An arginine on a helix of the target, 7,8-dihydroneopterin aldolase from Bacteroidales, marks the site where this nanobody's CDR1 and CDR3 loops meet the enzyme. All structures and outcomes here are computed predictions, plausible but untested by measurement.

Target sequence: MDCSNVFRICLSGLRFNSRIGVYEQERKVGNEYVVDVTVSYDAALFKEEDLSTSVSYADIYEEIKMEMHRERRLLESVALSISQRISGRWSFVDEIIVRIVKTAPPINGIVGDCGIEYFWKKS

Starting nanobody: QVQLQESGGGLVQPGGSLRLSCAASGDISNLFIMGWYRQSPGKQRELVATINRNGVPSHVYSVKGRFTISRENAKNAWYLQMNSLKPEDTGVYYCHADDYDAKESWGQGTQVTVSS

The two are predicted to dock like this:
């Protein structure tokens, strides 16, 4: 069993008002979303003198922001796109978790939040 | 400016296969995420599959296991292999590309019809 040390960069509780939803009114008005993203890579790749061997949380945030500001119908599409941007920018990343939650969903009878979680792992 | 050209659409029976191709030309140095969208009659355009600059594919659930996106760097092209086609897959398929600044380019679309 190989043991490896892993860096994980975590962005938690990111809030957006985004025009995402199946209903046209959702895309006109927007909903509040909470986004959590975890990006993992092998710590053995890190070289203290080489910035290209690490991942900045500010840069991850910019990739998330770009996708959250696009109008989409499905949260799954947003999560897949965020993952694609991250793995396309940092080739050494080997795991990505994207969680997107719609706060106070407009569904009769629901008290709480609804969302999706996308897990990607390099094969 | 990026120009995208699709090919490979057509009429096929249920259970059949088609392979769509997209060729990119113009200012292609900044292409980042390439993919395919589709639009069924009476519906909005929806994502089908993407492949990024590092060759990482992604497929929406409804086509996973049946469709495979791939790319050929030497030809600046990407492909959608569509197997086990269903009538629900009928629609206009558009190739799509984002550059690094999320500026989009679209093809003109190619019709895929799955009918007995």
């Amino acid at each position: 069993m190989d043991c490896s040390n892993v860096f994980r960069i975590c962005l938690s509780g990111l809030r957006f008002n985004s025009r995402i939803g199946v209903y046209e009114q959702e895309r006109k008005v927007g909903n509040e979303y909470v986004v959590d993203v975890t990006v993992s890579y092998d710590a053995a790749l890190f070289k203290e003198e080489d910035l290209s061997t690490s991942v900045s949380y500010a840069d991850i945030y910019e990739e998330i922001k770009m996708e959250m500001h696009r109008e989409r119908r499905l949260l799954e599409s947003v999560a897949l796109s965020i993952s694609q941007r991250i793995s396309g920018r940092w080739s050494f990343v080997d795991e990505i978790i994207v969680r997107i939650v719609k706060t106070a969903p407009p569904i009769n009878g629901i008290v709480g939040d609804c969302g999706i979680e996308y897990f990607w792992k390099k094969s | 400016q990026v120009q995208l050209q699709e090919s490979g659409g057509g009429l096929v029976q249920p259970g059949g296969s088609l392979r769509l191709s997209c060729a990119a030309s113009g200012d292609i140095s900044n292409l980042f995420i390439m993919g395919w969208y589709r639009q069924s009659p009476g519906k909005q355009r929806e994502l089908v599959a993407t492949i990024n600059r590092n060759g990482v594919p992604s497929h929406v659930y409804s086509v996973k296991g049946r469709f495979t996106i791939s790319r050929e760097n030497a030809k600046n092209a990407w492909y959608l292999q569509m197997n086990s086609l269903k009538p629900e897959d009928t629609g206009v398929y558009y190739c799509h590309a984002d550059d690094y600044d999320a500026k989009e380019s679209w093809g003109q679309g190619t019709q895929v019809t799955v009918s007995s």

Numbering runs sequentially along each chain, not by an antibody scheme. The arginine is target R85. At the start, the binder's CDR2 lies along target Q84, S87 and G88, while CDR3 reaches a charged patch around target E67 and R70. Each mutant is compared with the incumbent, the best design so far.

## Mutant 1: I33H

Were the binder to carry I33H, how would it fare relative to the incumbent?

Result: Likely far worse. Binder I33, in CDR1, rests against target Q84 and R85, and with histidine there the complex cannot be modelled reliably. A polar ring probably fits the hydrocarbon stems of those side chains poorly. The swap is dropped.

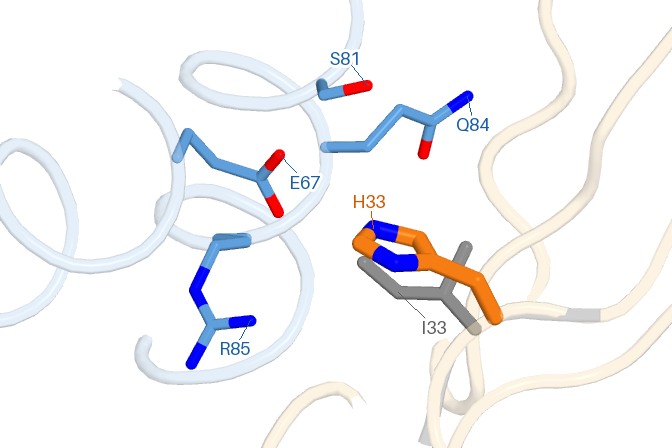
I33H, with the old side chain gray, the new one orange, and target E67, S81, Q84 and R85 blue. Each close-up shows one of several predicted models, with close polar atoms joined by dashes; some don't hold up in repeat predictions, and the text doesn't count them.

## Mutant 2: P57A

Is P57A harmful or helpful?

Result: Neither, by prediction. Proline and alanine alike only graze target Q84 from this CDR2 position, so the ring appears to add little to the interface. The incumbent stays.

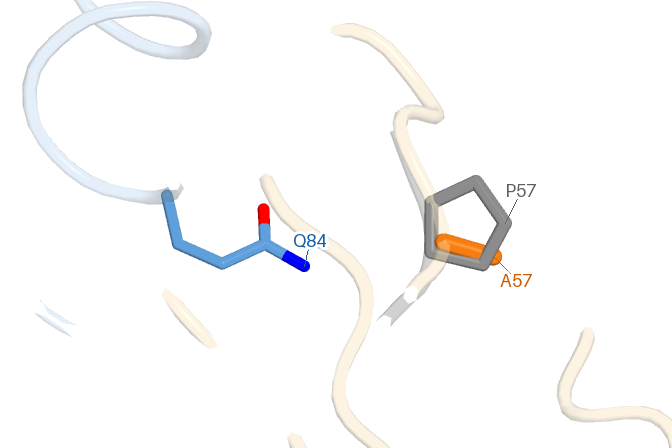
P57A beside target Q84.

## Mutant 3: N52A

Does N52A reduce binding to the target?

Result: Yes, it reduces predicted binding. Binder N52, in CDR2, hydrogen-bonds to target S87 and the backbone of Q84, and lies against G88. Alanine's side chain cannot make those bonds, which may be why the mutant has no dependable placement on the target. N52 is kept.

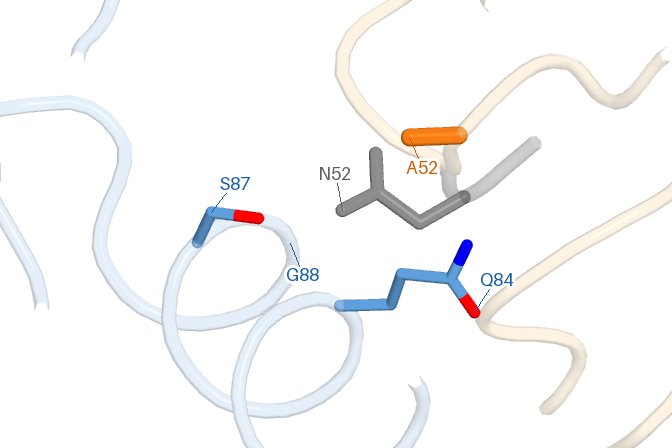
N52A with target Q84, S87 and G88.

## Mutant 4: S58F+Y100W

If the S58F+Y100W mutant were made, would it lose grip on the target?

Result: No, its grip is expected to tighten. In CDR2, S58 touches target Q84, whereas F58 settles against target L80. In CDR3, W100 keeps the tyrosine's backbone hydrogen bond to target R85 and adds contact with R89. Binder Q44 loses touch with target R73. The larger aromatics plausibly bury more surface, though neither can be credited alone. The pair enters the incumbent.

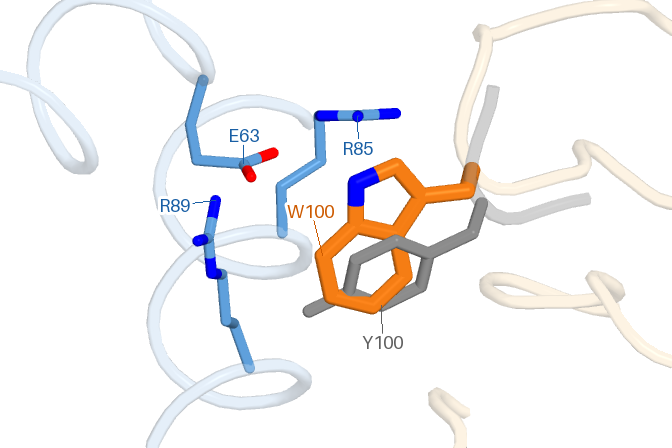
Y100W with target E63, R85 and R89.

## Mutant 5: N52E

Does N52E make this nanobody a weaker binder?

Result: Yes, far weaker by prediction. No trustworthy binding arrangement emerges. Glutamate is longer than asparagine, is charged and has no side-chain hydrogen-bond donor, so it probably cannot reproduce the bonds to target S87 and the Q84 backbone. The swap is discarded.

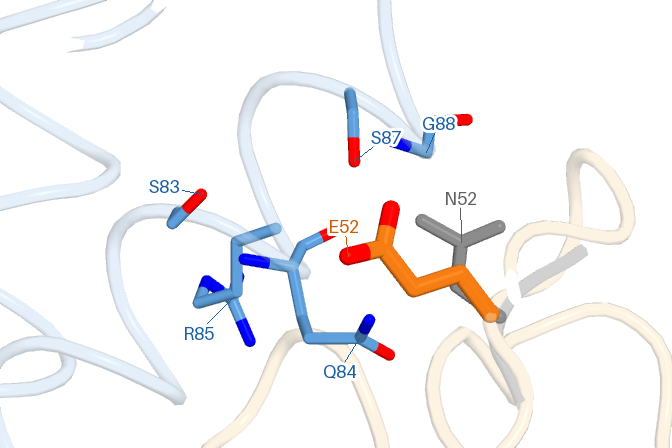
N52E laid onto the earlier design's pose, with target S83, Q84, R85, S87 and G88.

## Mutant 6: R53V

With R53V, how would the binder fare against the target?

Result: Likely better than the incumbent. Binder R53, in CDR2, only brushes target G88, while valine sits against it. Binder W100 gains contact with target R85 and G88, although binder F32 leaves target G88 and R89, and binder N52 leaves G88 too. Glycine exposes the helix backbone, which a compact nonpolar group may cover well. Removing a positive charge near the target's arginines could also help. V53 is carried forward.

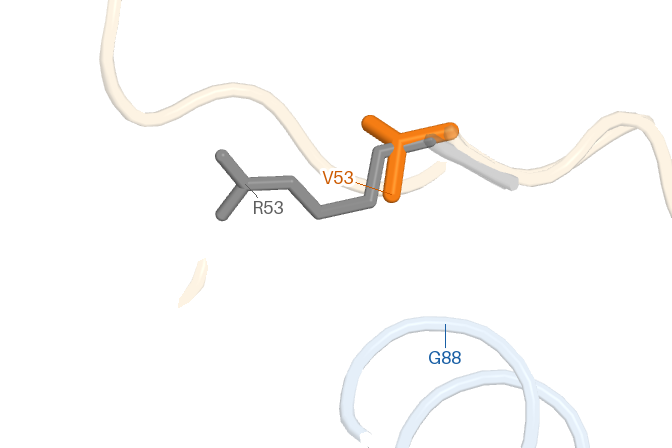
R53V beside target G88.

## Mutant 7: I51L+F58E

Is I51L+F58E harmful or helpful?

Result: Very harmful, the prediction suggests. Binder position 51 skims target Q84 either way. E58 still meets target L80 and adds a hydrogen bond to Y118. Binder W100 gains target E63, and binder A102 loses target M66. A carboxylate against a leucine is the likelier culprit, but the swaps are not separated. Neither is kept.

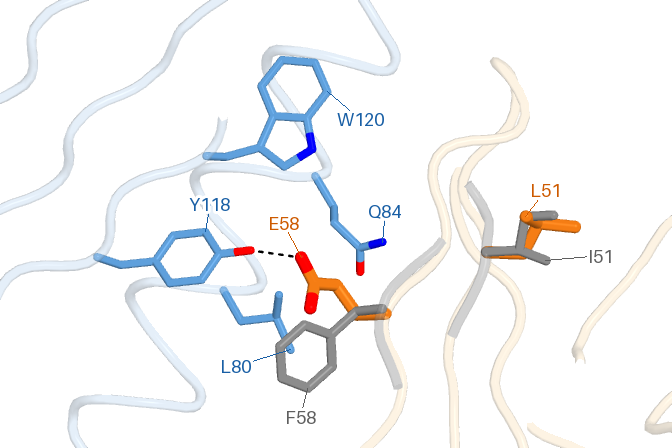
I51L+F58E with target L80, Q84, Y118 and W120.

## Mutant 8: A102G

Does A102G reduce binding to the target?

Result: No, computed binding holds. Binder A102, in CDR3, nestles against target M66 and R70, whereas glycine makes only faint contact with M66 and R85. The methyl group seems to contribute little, and the incumbent stands.

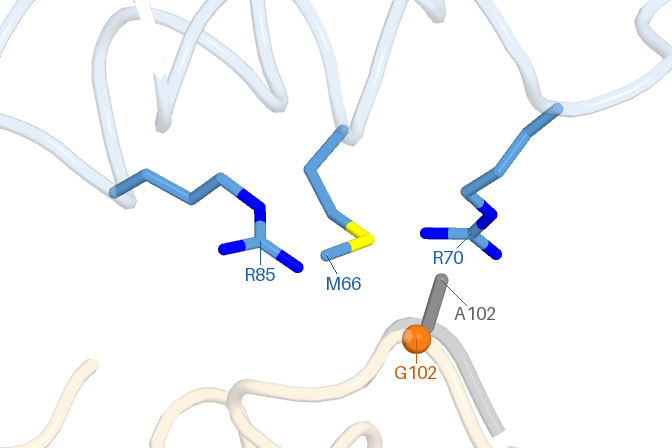
A102G with target M66, R70 and R85.

## Mutant 9: N54H+P57S

Would the N54H+P57S mutant lose grip on the target?

Result: Yes, its predicted grip loosens greatly. Binder N54, in CDR2, hydrogen-bonds to the backbone of target S87 and G88. Histidine keeps the G88 bond and the contact with target G88 and S91, but loses the bond to S87. Binder position 57 stays peripheral and tolerates alanine, so suspicion falls mainly on N54H. Both swaps are dropped.

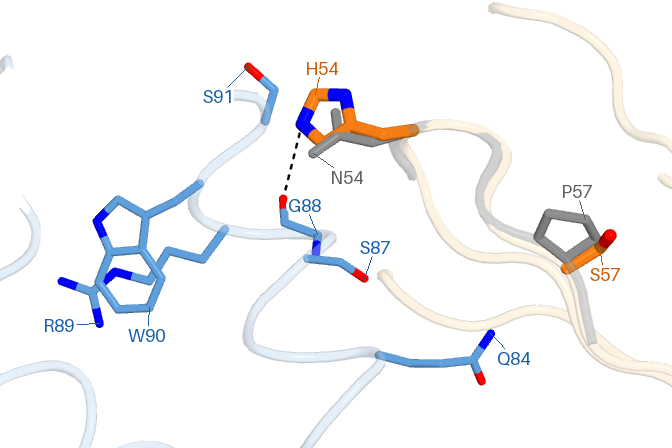
N54H+P57S with target Q84, S87, G88 and S91.

## Mutant 10: A102S

Does A102S make this nanobody a weaker binder?

Result: No, modelled binding is about unchanged. Serine stays against target R70 and trades alanine's contact with target M66 for a hydrogen bond to R85. Gain and loss may cancel. The incumbent remains.

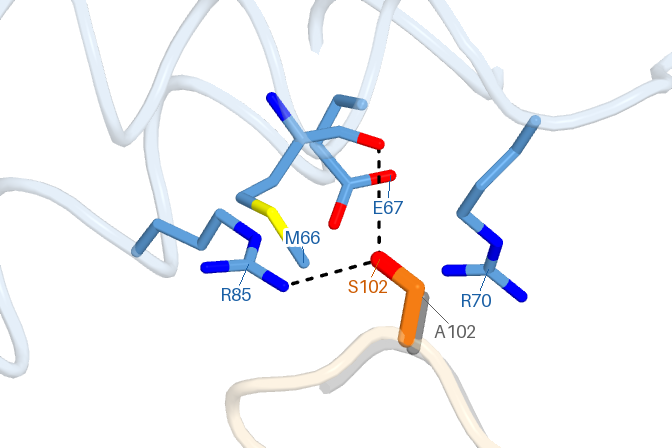
A102S with target M66, E67, R70 and R85.

## Mutant 11: F58L+D98Y

Were the binder to carry F58L+D98Y, how would it compare with the incumbent?

Result: Likely far worse. Leucine preserves the contact with target L80. In CDR3, binder D98 gives up a salt bridge to target R70, and the tyrosine instead lies against and hydrogen-bonds to target E67 and R70. Binder A102 also loses target M66. The new contacts may be a poor substitute for a charge pair, though either swap could do harm. Neither is adopted.

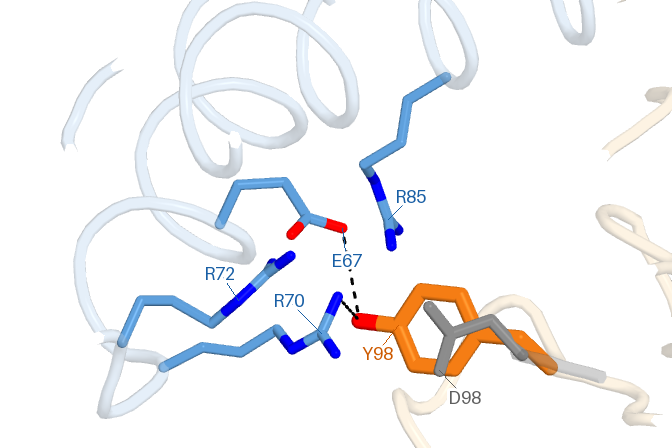
D98Y with target E67, R70, R72 and R85.

## Mutant 12: F58L

Is F58L alone harmful or helpful?

Result: Harmful, by prediction. Leucine still touches target L80, but perhaps covers it less well than a broad ring. Binder V56 loses its backbone hydrogen bond to target Q84, while binder N52 gains a bond to Q84 and binder W100 reaches target E63. The drop is smaller than for F58L+D98Y, implying that D98Y carries its own cost. F58 stays.

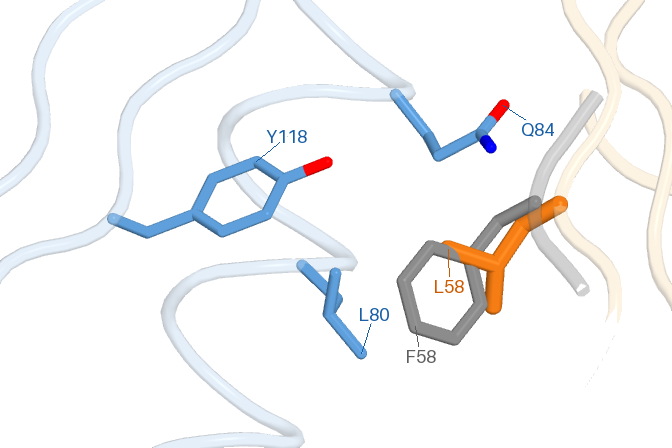
F58L with target L80, Q84 and Y118.

## Mutant 13: N52H

Does N52H reduce binding to the target?

Result: Yes, it sharply reduces expected binding. The binder can no longer be placed with confidence. With alanine, glutamate and histidine all faring worse, bonding to target Q84 and S87 seems to need both asparagine's size and its amide. N52 is retained.

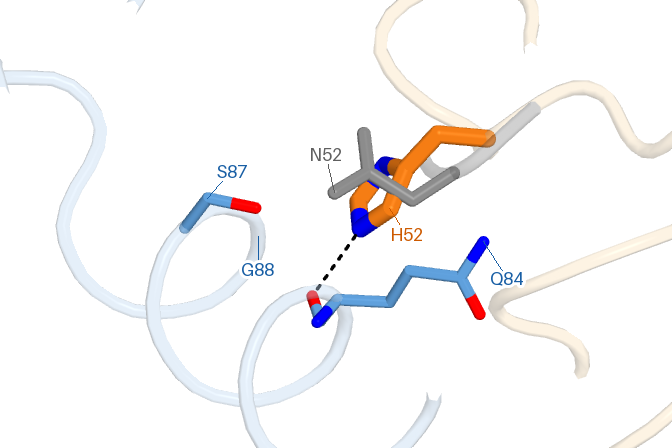
N52H with target Q84, S87 and G88.

## Mutant 14: A102R

If the A102R mutant were made, would it lose grip on the target?

Result: No, its modelled grip tightens. Arginine keeps alanine's contacts with target M66 and R70, leans on R85, and forms salt bridges with target E63 and E67. Those bridges, unavailable to glycine, alanine or serine, apparently outweigh repulsion from target R70 and R85. Elsewhere, binder F32 regains target G88 and R89, and binder I33 regains R85. Binder W100 eases off target R85 and G88, and binder T50 loses its hydrogen bond to target Q84. This mutant becomes the incumbent.

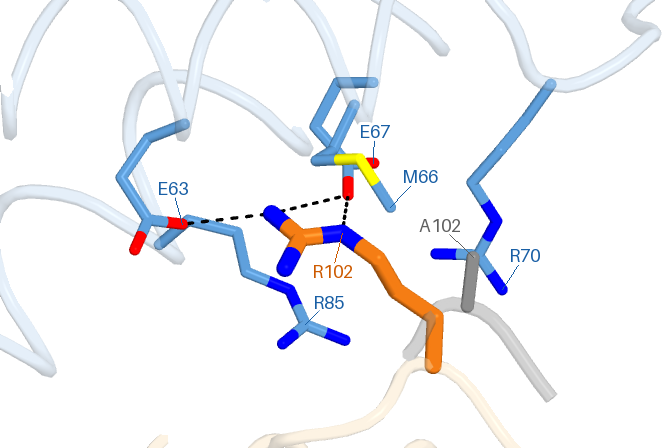
A102R with target E63, M66, E67, R70 and R85.

## Mutant 15: D98N

Does D98N make this nanobody a weaker binder?

Result: Yes, it is predicted to be much weaker. Binder D98 now forms salt bridges with target R70 and R85, whereas asparagine scarcely reaches R70. Binder F32 and I33 lose contacts, and gains by binder W100 and R102 do not compensate. Since the swap nearly preserves shape, negative charge is probably what matters. D98 is kept.

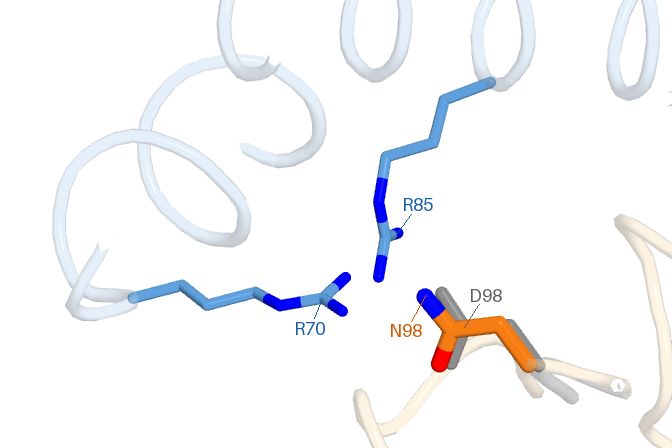
D98N with target R70 and R85.

## Mutant 16: I51V

With I51V, how would the binder fare against the target?

Result: Likely on par with the incumbent. Both side chains make only marginal contact with target Q84, so trimming this CDR2 residue changes little at the interface. The swap is not taken up.

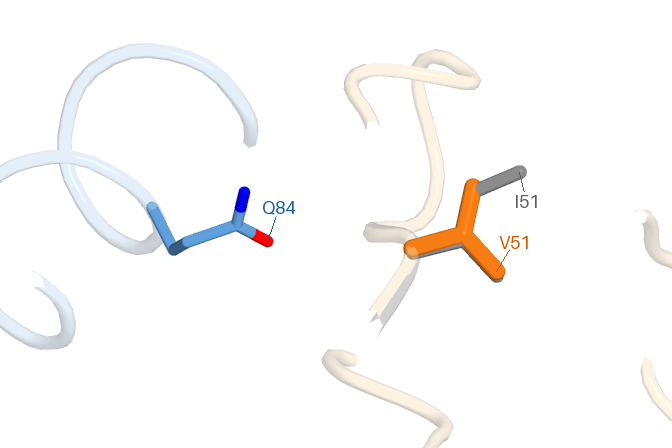
I51V beside target Q84.

## Mutant 17: N54S+E104R

Is N54S+E104R harmful or helpful?

Result: Very harmful, as computed. S54 keeps the hydrogen bonds to the target backbone but no longer fits snugly against target G88 and S91. In CDR3, E104R replaces a salt bridge to target R70 with neighboring positive charges. Binder F32 and I33 lose contacts as binder T50 and W100 gain some. Either swap could explain the decline, and both are dropped.

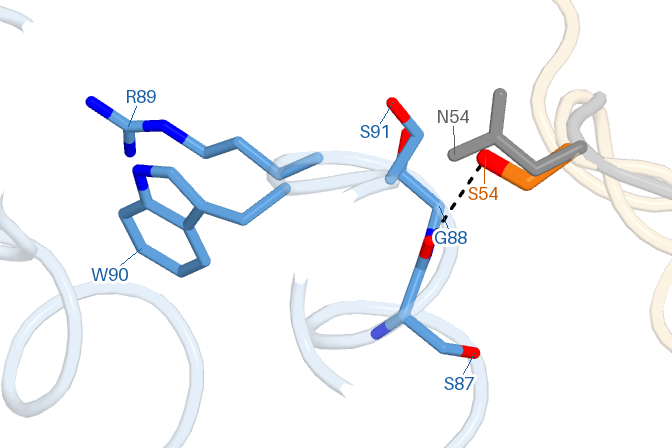
N54S with target S87, G88, R89, W90 and S91.

## Mutant 18: V56D

Does V56D reduce binding to the target?

Result: No, predicted binding holds. Aspartate keeps this CDR2 valine's backbone hydrogen bond to target Q84 and its contact with W120, adding a hydrogen bond to target S87 and a salt bridge to K122. Binder T50 also regains its bond to target Q84. The cost of stripping water from a carboxylate may offset these gains. The incumbent stays.

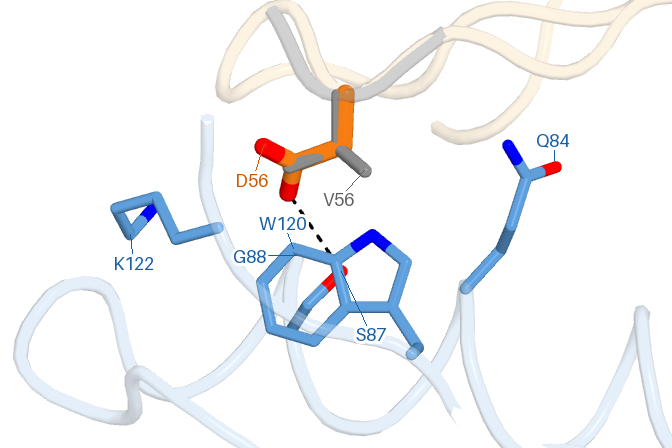
V56D with target Q84, S87, W120 and K122.

## Mutant 19: F32L+D99Y

Would the F32L+D99Y mutant lose grip on the target?

Result: No, its grip is expected to stay about the same. In CDR1, leucine keeps phenylalanine's contacts with target R85 and G88 but not R89, and binder I33 slips off R85. Binder position 99, in CDR3, bonds to target R85 through its backbone, which may be why tyrosine serves as well as aspartate. Neither swap is kept.

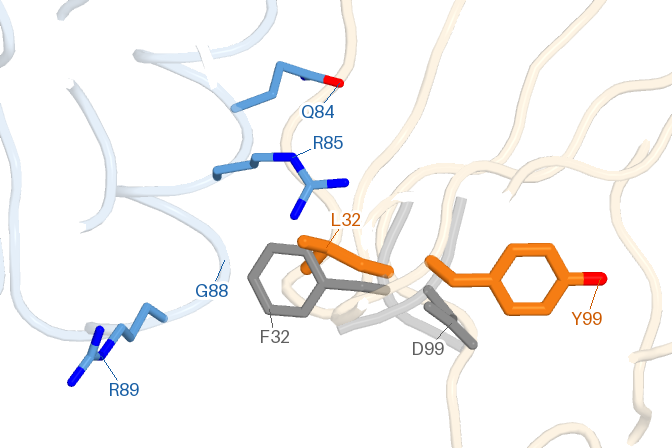
F32L+D99Y with target Q84, R85, G88 and R89.

## What does this target want from a binder?

The best design carries R53V+S58F+Y100W+A102R. It is predicted to be far better than the start, with a confidently modelled interface.

Final nanobody: QVQLQESGGGLVQPGGSLRLSCAASGDISNLFIMGWYRQSPGKQRELVATINVNGVPFHVYSVKGRFTISRENAKNAWYLQMNSLKPEDTGVYYCHADDWDRKESWGQGTQVTVSS

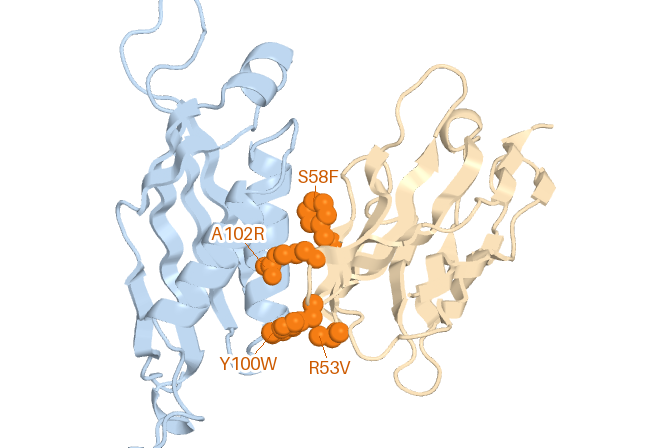
The final complex, with the target pale blue, the binder pale orange, and R53V, S58F, Y100W and A102R as orange spheres.

Along target Q84 to G88, the predictions favor a close fit: asparagines at binder positions 52 and 54 to bond with the target backbone, isoleucine at 33 and a compact valine at 53. They also favor phenylalanine at binder 58, against target L80, and tryptophan at binder 100, against target R89, though these are introduced only as a pair.

At the charged patch, they favor complementary charges. Binder D98 pairs with target R70 and R85, and binder R102 reaches target E63 and E67. Binder E104 also pairs with target R70, although the evidence for its importance comes from a double swap.

Binder positions 32, 51, 56, 57 and 99 appear to tolerate at least some change. The predictions argue against replacing N52, putting histidine at 33, neutralizing D98 or giving up the ring at 58. Extra hydrogen bonds alone do not reliably improve predicted binding.